Q: The target is an HPr family phosphocarrier protein, from a family that relays phosphate during bacterial sugar uptake. The binder is a 71-residue minibinder.
Target sequence: MGILNSKTNSNSDPEDPNSNKVVREFVVGNKLGLHARPAAMFVRIANRYNSEIWVEKDGEEINGKSIMGLMLLAAGCGSRLKVTAIGPDARDAVGDLQELISRKFDEE
Starting binder: MEKMRRLAERFRRLIRKTGGDDRLLEKAYRVVLRGLEYARKHGPDPDDEEIVEEIYREALEELEEFEEALQ

In silico complex, binder last:
């Protein structure tokens, strides 16, 4: 349950007029896709932030702070991921995750 | 590596007990197997061992939730 059902752990107030929700789509660019090491790198960045981080592929959403969750997506090269961050530092979180993904998780 | 192998065995037994019909349980098992393969390929590098340990902890929690649900 913790991998797929943690959406209710949001720290965000949906009534916040400044909107603490950031949504971005990315494409997995590294050849081996979202295996153990890229998943760990993603989680390490995500854990720097207080925002909730959610990652969706093909209608399945998982906790972006869970290495097992990310691996469950089985996202290969070319996979489209929707990253949702909710919280006061959501913009910074998505920015750092975008940078990691644009570097192909430092892999080929 | 030894505790990851034991965890994989527990997943396999649970999958057999439930008839293999639980999609999430099957996916979790596959993650454990991929974690085991990762550990074999990267040897005793401390950073890689930390990655494997995190996979182990999360997968163990998930397995224990499944086992409790079957009580």
């Amino acid at each position: 349950m913790g991998i797929l059902n943690s959406k209710t752990n949001s720290n965000s107030d949906p009534e916040d007029p400044n909107s603490n929700k950031v949504v971005r789509e990315f494409v997995v660019g590294n050849k081996l896709g979202l295996h153990a090491r890229p998943a760990a790198m993603f989680v390490r960045i995500a854990n720097r932030y207080n925002s909730e981080i959610w990652v969706e592929k093909d209608g399945e959403e998982i906790n972006g702070k869970s290495i097992m969750g990310l691996m469950l997506l089985a996202a290969g090269c070319g996979s489209r991921l929707k990253v949702t961050a909710i919280g006061p530092d959501a913009r910074d979180a998505v920015g750092d995750l975008q940078e990691l993904i644009s570097r192909k998780f430092d892999e080929e | 590596m030894e505790k990851m192998r034991r965890l994989a065995e527990r997943f396999r037994r649970l999958i057999r007990k439930t008839g293999g019909d639980d999609r999430l349980l099957e996916k979790a098992y596959r993650v454990v197997l991929r974690g085991l393969e990762y550990a074999r390929k990267h040897g005793p590098d401390p950073d890689d061992e930390e990655i494997v340990e995190e996979i182990y902890r999360e997968a163990l929690e998930e397995l224990e939730e499944f086992e409790e649900a079957l009580q």
Where do they meet, and how firm is the evidence?

A: The site is mostly two helical stretches of the target. One presents Ala36, Arg37, Ala40, Val43 and Arg44; the other presents Ile67, Met68, Met71 and Leu72, with Ser66 in the loop just before it and Glu60 on a strand. The binder meets them with its second and third helices. The starting binder is the first incumbent, and a mutant takes its place only if predicted to bind better. Structures and effects on binding alike are computed, not measured.

Q: The first mutant carries Arg34 to Val, Asp47 to Tyr, Ile55 to Met and Glu58 to Ser. In the incumbent, Arg34 hydrogen-bonds to the backbone of the target's Met71, Asp47 forms a salt bridge with its Arg44, Ile55 packs on its Ile67 and Met71, and Glu58 hydrogen-bonds to its Ser66 and to the backbone of Ile67 and Met68. Would the binder bind better or worse after these replacements?

A: Worse, apparently, and by a wide predicted margin, so the incumbent stays. Val34 hardly reaches the target's Met71, Tyr47 packs on Arg37, Met55 adds Ala36 to its contacts, and Ser58 keeps only the Met68 backbone bond and some packing there. Lost charge and hydrogen bonding probably hurt, but the four replacements can't be told apart.

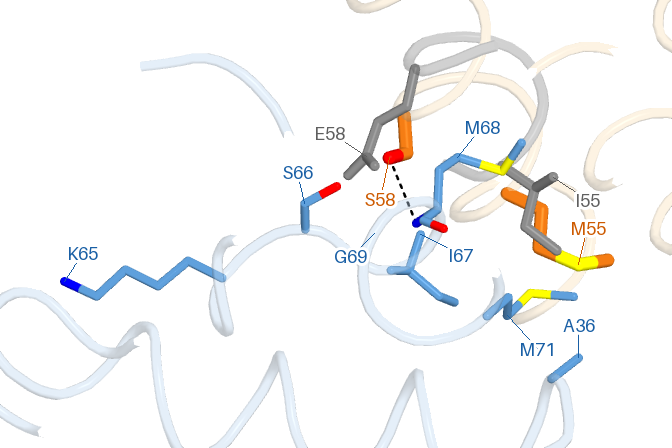
Glu58 to Ser and Ile55 to Met, old side chains gray and new ones orange, beside the target's Ser66, Ile67, Met68 and Met71 in blue. These views use one predicted model apiece and draw its polar contacts as dashes; the discussion ignores those that don't recur across predictions.

Q: Next is Glu58 to Arg alone, on helix 3, where Glu58 bonds to the target's Ser66 and the Ile67 and Met68 backbone. Compared with the incumbent, is binding predicted to improve?

A: No, it is predicted to decline sharply, and the incumbent stays. The model finds no reliable placement for this mutant, so its contacts can't be read. Arg reverses the charge and cannot stand in for an acid, which is a likely reason.

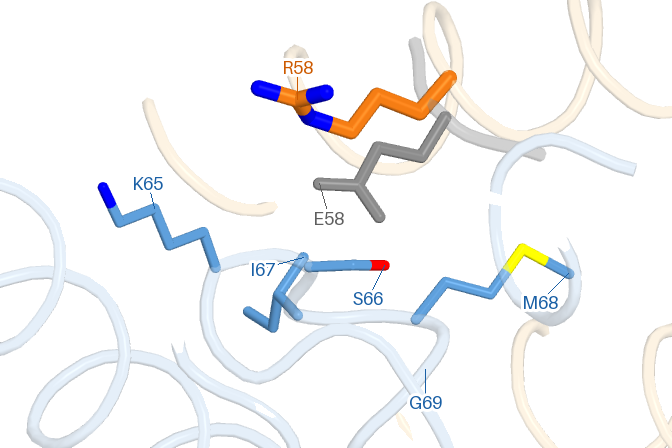
Glu58 to Arg, laid onto the earlier design's pose, near the target's Ser66, Ile67 and Met68.

Q: Glu54, also on helix 3, packs on the target's Ile67. Is Glu54 to Met predicted to weaken binding?

A: No, it is predicted to strengthen it, and this mutant becomes the incumbent. Met54 packs on the target's Ala40, Val43 and Ile67. A greasy side chain probably suits these greasy neighbours better than a charged one.

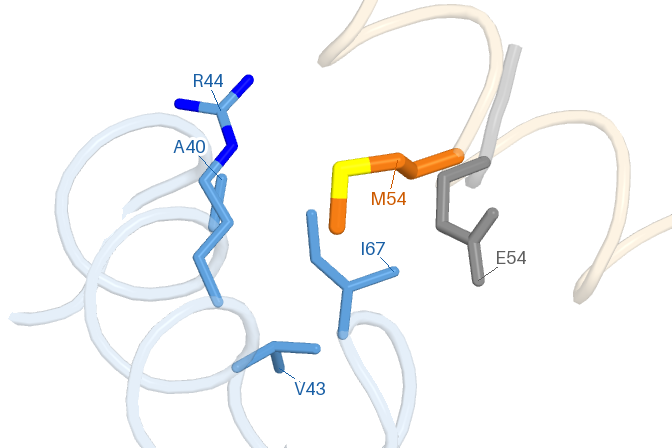
Glu54 to Met beside the target's Ala40, Val43 and Ile67.

Q: Now Lys27 to Arg comes with Glu58 to Phe. Lys27, on helix 2, forms a salt bridge with the target's Glu60 and packs on Leu72; Glu58 still holds Ser66 and the backbone beyond it. Would the binder bind better or worse after both?

A: Worse, by a large predicted margin; the incumbent stays. Again no dependable placement emerges, so neither new residue's contacts are known. Phe cannot replace the hydrogen bonds of Glu58, a plausible cause, though the pair is not separated.

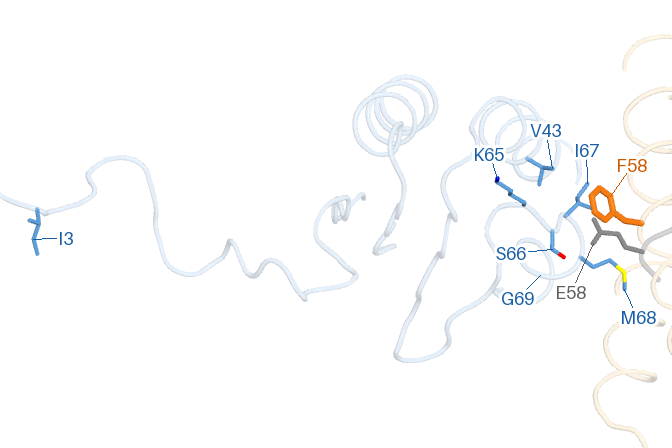
Glu58 to Phe near the target's Ser66, Ile67 and Met68.

Q: The next mutant has Gly35 to Ala, on helix 2, and Asp47 to Glu, on helix 3. Gly35 has no steady target contact, while Asp47 forms a salt bridge with the target's Arg44. Compared with the incumbent, does binding improve in the prediction?

A: Yes, it is predicted to improve, and both replacements carry forward. Ala35 still has no steady contact, but Glu47 forms salt bridges with both Arg37 and Arg44 of the target. The longer acid probably helps by reaching both, though Ala35's share is unknown.

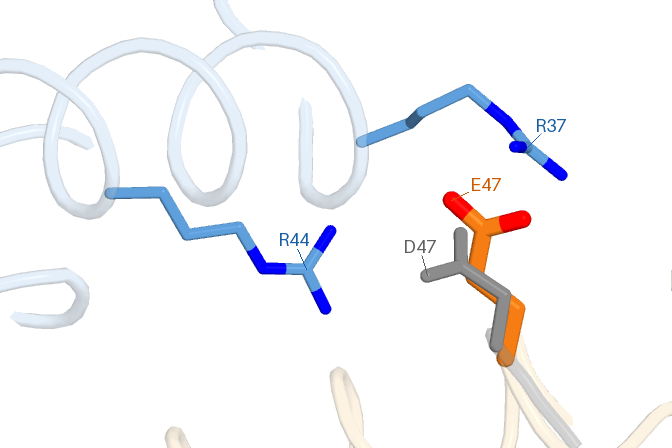
Asp47 to Glu beside the target's Arg37 and Arg44.

Q: Ile55 packs on the target's Ile67 and Met71 from helix 3. Is Ile55 to Tyr predicted to weaken binding?

A: Yes, severely, so the incumbent stays. Tyr55 touches Ile67, Met71 and also Ala36 of the target, yet the binder's Tyr38 loses its contacts with Arg37. The larger ring may be too bulky here.

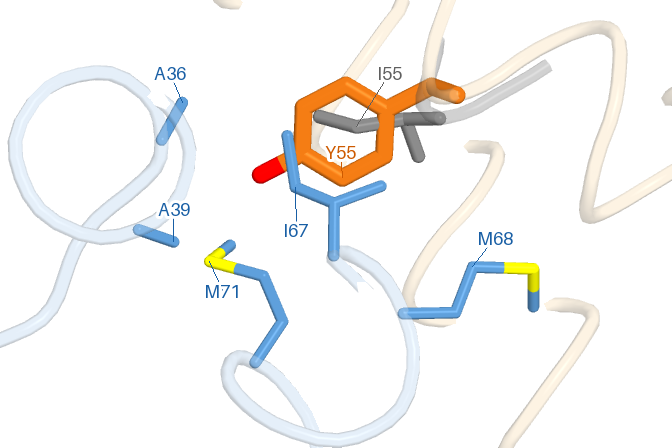
Ile55 to Tyr beside the target's Ala36, Ile67 and Met71.

Q: Four replacements follow: Met54 to Gln, Glu58 to Lys, Glu62 to Asp and Glu65 to Arg. Met54 packs on the target's Ala40, Val43 and Ile67, Glu58 keeps its hydrogen bonds, Glu62 packs on Ile3, and Glu65 has only faint contact with Met1 and Gly2. Would this mutant bind better or worse?

A: Worse, and again the predicted drop is large; the incumbent stays. Gln54 reaches only Ile67, Lys58 merely packs on Met68, and Asp62 and Arg65 make only marginal contact. Losing greasy contact at 54 and the acid at 58 probably matters, but the set can't be split.

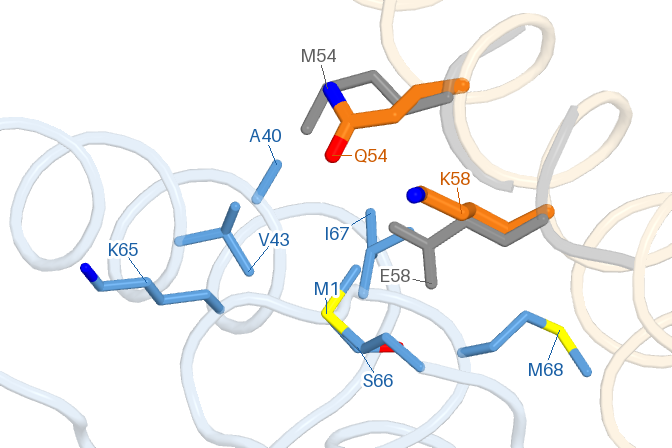
Glu58 to Lys and Met54 to Gln near the target's Ala40, Val43, Ser66, Ile67 and Met68.

Q: On helix 2, Lys27 to Phe is paired with Arg34 to Lys. Lys27 forms a salt bridge with the target's Glu60; Arg34 packs on Met71 and hydrogen-bonds to its backbone. Compared with the incumbent, is binding predicted to improve?

A: No, a large decline is predicted, and the incumbent stays. Phe27 packs on the target's Ile3, Met68 and Leu72, while Lys34 packs on Met71 without the backbone bond. Phe has no charge to pair with Glu60, a likely cost, though the two replacements are tested only together.

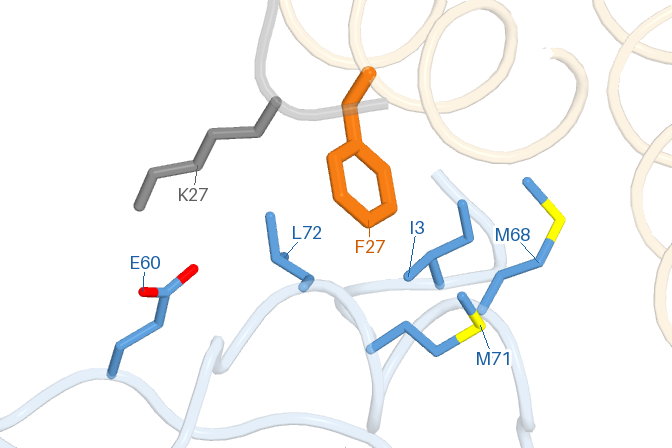
Lys27 to Phe beside the target's Ile3, Glu60, Met68 and Leu72.

Q: Lys27 to Arg returns, now with Val31 to Ile. Lys27 pairs with the target's Glu60, and Val31 packs on Met68, Met71 and Leu72. Are these replacements predicted to weaken binding?

A: Yes, they are, and the incumbent stays. Arg27 keeps the salt bridge and adds packing on Leu72, and Ile31 touches the same three residues as Val31, but the binder's Arg34 loses Met71. Ile's extra bulk may disturb the fit; the contacts don't settle it.

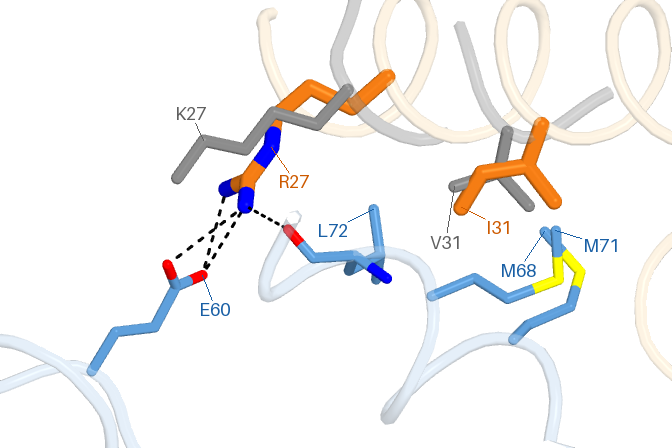
Val31 to Ile and Lys27 to Arg beside the target's Glu60, Met68, Met71 and Leu72.

Q: This time Lys27 to Arg accompanies Tyr38 to Glu, near the end of helix 2. Lys27 pairs with the target's Glu60, and Tyr38 packs on Ala36 and Arg37 and hydrogen-bonds to Arg37. Would the binder bind better or worse after these?

A: Neither; predicted binding is similar, so the incumbent stays. Arg27 keeps Glu60 and gains a hydrogen bond to the Leu72 backbone. Glu38 hydrogen-bonds to His35 and the Ala36 backbone, while the binder's His42 and Asp45 take up Arg37. Arg34 loses Met71, so gains and losses may roughly cancel.

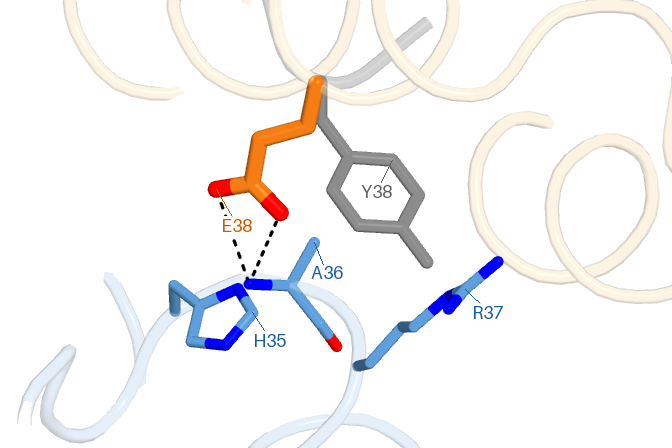
Tyr38 to Glu beside the target's His35, Ala36 and Arg37.

Q: Glu50, on helix 3, forms a salt bridge with the target's Arg44. Compared with the incumbent, does Glu50 to Trp improve predicted binding?

A: No, predicted binding declines, and the incumbent stays. Trp50 packs on the target's Ala40, Met41 and Arg44, but Lys27 and Glu47 of the binder lose their salt bridges with Glu60 and Arg37. Neutral Trp cannot replace the charge pairing with Arg44, which probably contributes.

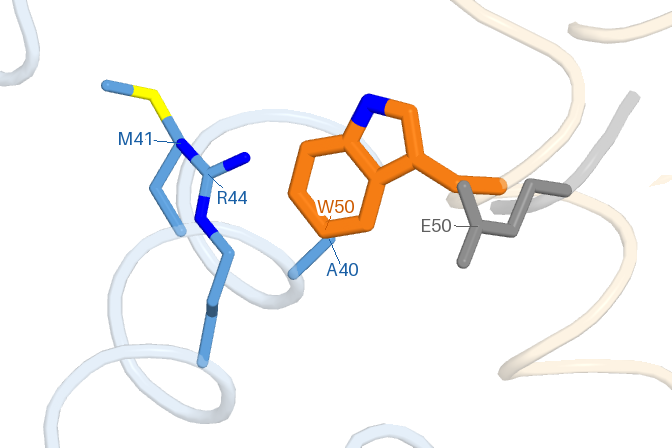
Glu50 to Trp beside the target's Ala40, Met41 and Arg44.

Q: Back at Ile55, which packs on the target's Ile67 and Met71, is replacement with Ser predicted to weaken binding?

A: Yes, greatly; the incumbent stays. The model can't place this mutant reliably, so no contacts can be given. Ser is small and polar, and probably offers too little greasy surface.

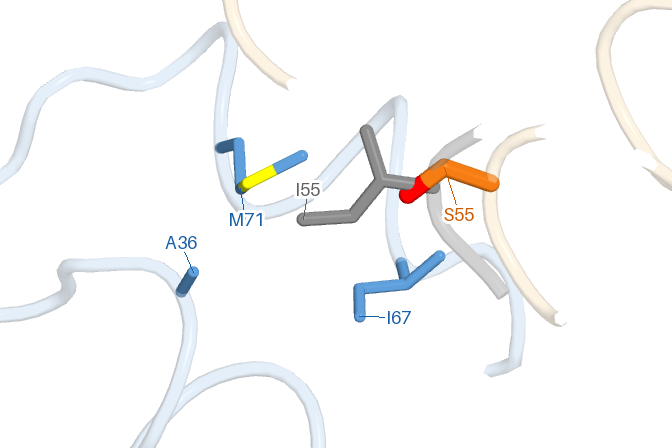
Ile55 to Ser near the target's Ala36, Ile67 and Met71.

Q: Val31 to Ile is now joined by Tyr38 to Glu. Val31 packs on the target's Met68, Met71 and Leu72; Tyr38 contacts Ala36 and Arg37. Would this mutant bind better or worse?

A: Much worse, the prediction says, and the incumbent stays. There is no trustworthy placement to read contacts from. Glu38 is tolerated alongside Arg27, so Ile31's bulk is a suspect, but this pair doesn't prove it.

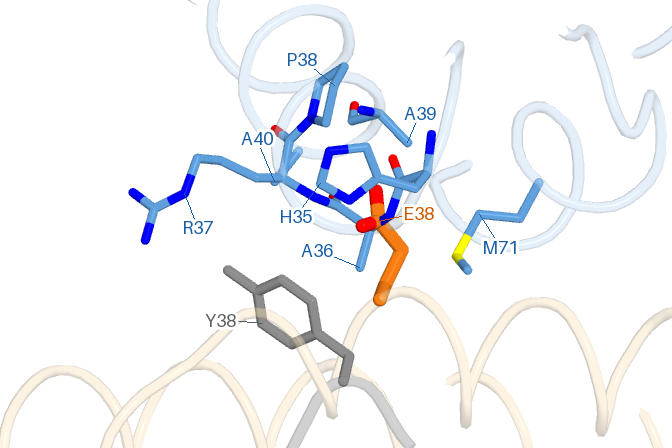
Tyr38 to Glu, laid onto the earlier design's pose, near the target's His35, Ala36 and Arg37.

Q: Four helix 3 replacements come next: Glu50 to Gln, Glu58 to Tyr, Ala59 to Val and Glu65 to Val. Glu50 pairs with the target's Arg44, Glu58 bonds to Ser66 and the Ile67 and Met68 backbone, Ala59 packs on Met68, and Glu65 grazes Met1 and Gly2. Compared with the incumbent, is binding predicted to improve?

A: No, it falls far in the prediction, and the incumbent stays. The binder shifts on the target. Gln50 and Val65 have no steady contact, Tyr58 packs on Ala40, Val43, Arg44 and Ile67, and Val59 still packs on Met68. Two lost acids, at 50 and 58, may explain much of it, but nothing here separates the four.

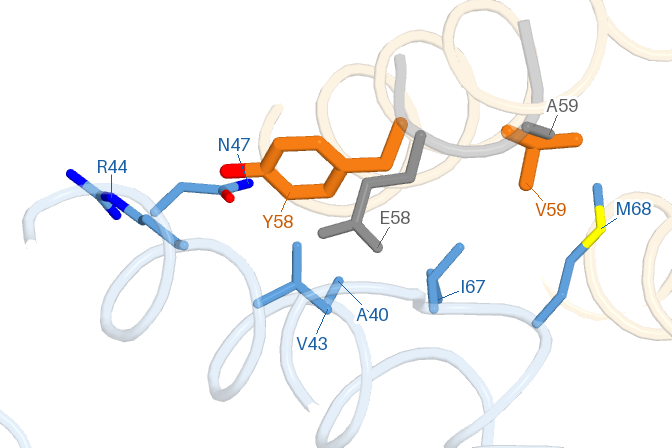
Glu58 to Tyr and Ala59 to Val, with the old binder laid onto the new pose, near the target's Val43, Arg44, Ile67 and Met68.

Q: Another four: Lys27 to Arg, Ala28 to His, Tyr38 to Glu and Ile55 to Val. Lys27 pairs with the target's Glu60, Ala28 only grazes Met68 and Leu72, Tyr38 contacts Ala36 and Arg37, and Ile55 packs on Ile67 and Met71. Is this set predicted to weaken binding?

A: No, it is predicted to strengthen it, and all four carry forward in a new incumbent. Arg27 and Glu38 make the contacts seen when they were paired before, His28 packs on Met68 and Leu72, and Val55 packs on Ile67 alone. Since Arg27 with Glu38 is only level, the gain probably depends on adding His28, Val55 or both.

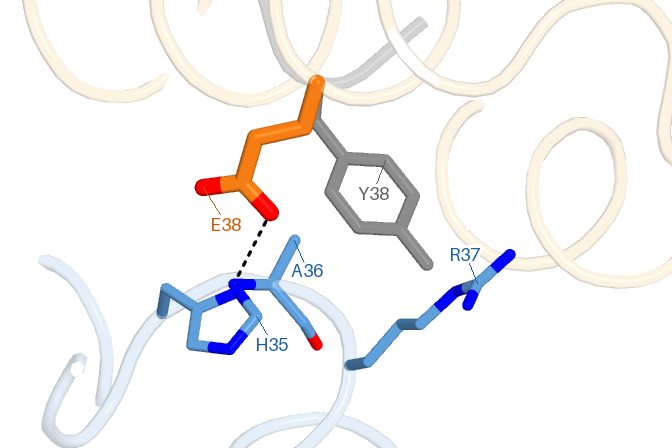
Tyr38 to Glu beside the target's His35, Ala36 and Arg37, within the four-replacement mutant.

Q: In this incumbent, Glu58 hydrogen-bonds to the target's Ser66 and the Ile67 and Met68 backbone, and packs on Ser66 and Met68. Would the binder bind better or worse with Glu58 to His?

A: Worse, by prediction, and the incumbent stays. His58 still packs on Ser66 and Met68, but every hydrogen bond is gone. Without the acid, packing alone probably isn't enough.

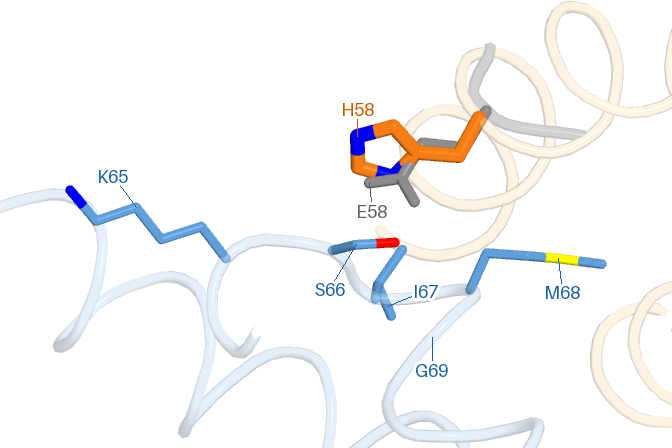
Glu58 to His beside the target's Ser66, Ile67 and Met68.

Q: Val31 packs on the target's Met68, Met71 and Leu72. Compared with the incumbent, does Val31 to Lys improve predicted binding?

A: No, a steep decline is predicted, and the incumbent stays. Lys31 packs on Met68 and Leu72 but not Met71, and the binder's His28 loses both its contacts. A charged side chain probably sits poorly among these greasy residues.

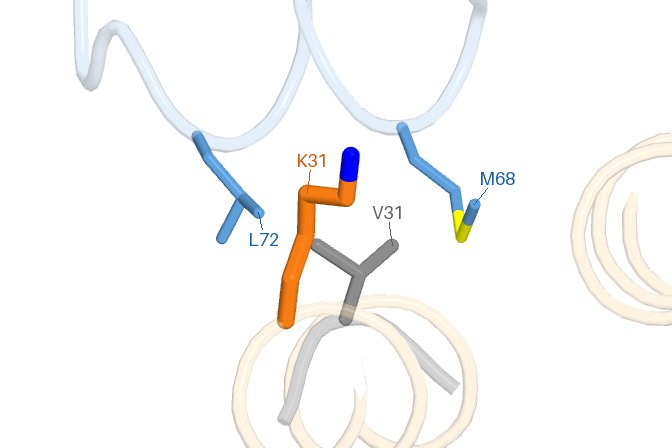
Val31 to Lys, with the old binder laid onto the new pose, beside the target's Met68 and Leu72.

Q: Glu47 to Arg is combined with Glu58 to Tyr. Glu47 forms a salt bridge with the target's Arg44, and Glu58 keeps its hydrogen bonds. Are these predicted to weaken binding?

A: Yes, they are, and the incumbent stays. Arg47 lies close to the target's Arg37, like charge near like, and Tyr58 packs on Ser66 and Met68 with a hydrogen bond to the Lys65 backbone. Repulsion at 47 and the missing acid at 58 may both count; their shares are unknown.

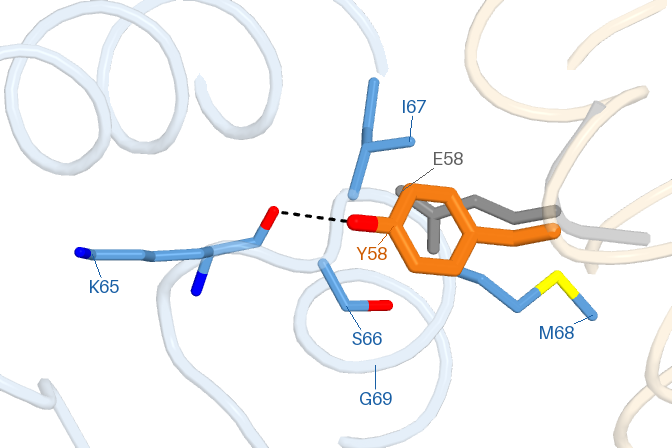
Glu58 to Tyr beside the target's Lys65, Ser66 and Met68.

Q: With Glu58 still bonded to the target's Ser66 and the backbone beyond, would the binder bind better or worse after Glu58 to Thr?

A: Worse, according to the prediction, so the incumbent stays. Thr58 only packs on Met68. It is shorter than Glu and uncharged, which probably explains the lost hydrogen bonds.

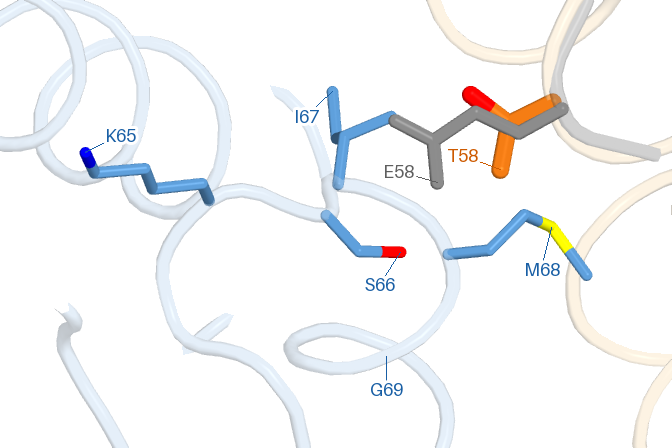
Glu58 to Thr beside the target's Ser66, Ile67 and Met68.

Q: Which design stands as the overall best?

A: The incumbent with Lys27 to Arg, Ala28 to His, Gly35 to Ala, Tyr38 to Glu, Asp47 to Glu, Glu54 to Met and Ile55 to Val. It is predicted to bind far better than the starting binder, though whether it binds at all is untested.
Best design: MEKMRRLAERFRRLIRKTGGDDRLLERHYRVVLRALEEARKHGPDPEDEEIVEMVYREALEELEEFEEALQ

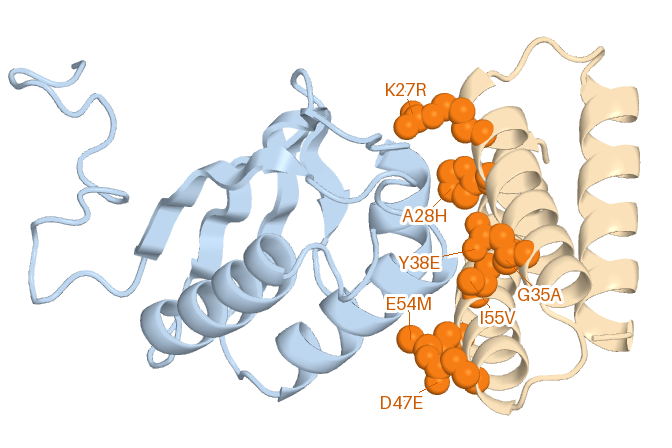
The whole complex, target pale blue and binder pale orange, with the side chains that differ from the start as orange spheres.

Q: What, then, does this target want from a binder?

A: The predictions favor an acid at binder position 58 most consistently: every replacement tried there scores worse, and three of them, Arg, His and Thr, do so alone. Glu58 serves the target's Ser66 and the Ile67 and Met68 backbone. Acids also suit positions 47 and 50, facing Arg37 and Arg44. Trp at 50 is unfavorable by itself, while the evidence at 47 comes only from combined replacements.

Greasy side chains of the right size suit the rest of the core. Met at 54 helps by itself, against Ala40, Val43 and Ile67. At 55, Tyr and Ser are both strongly unfavorable alone, while Val appears in the best design, its own effect unisolated. At 31, Val is favored over Lys, and Ile fares poorly in both of its pairings.

On helix 2, a positive side chain at 27 suits Glu60, and Arg is acceptable there in the right company. His28 and Glu38 belong to the best design, but their separate worth remains open. What the predictions advise against is losing the acid at 58, putting positive charge at 31 or near Arg37, and placing bulky or small polar side chains at 55.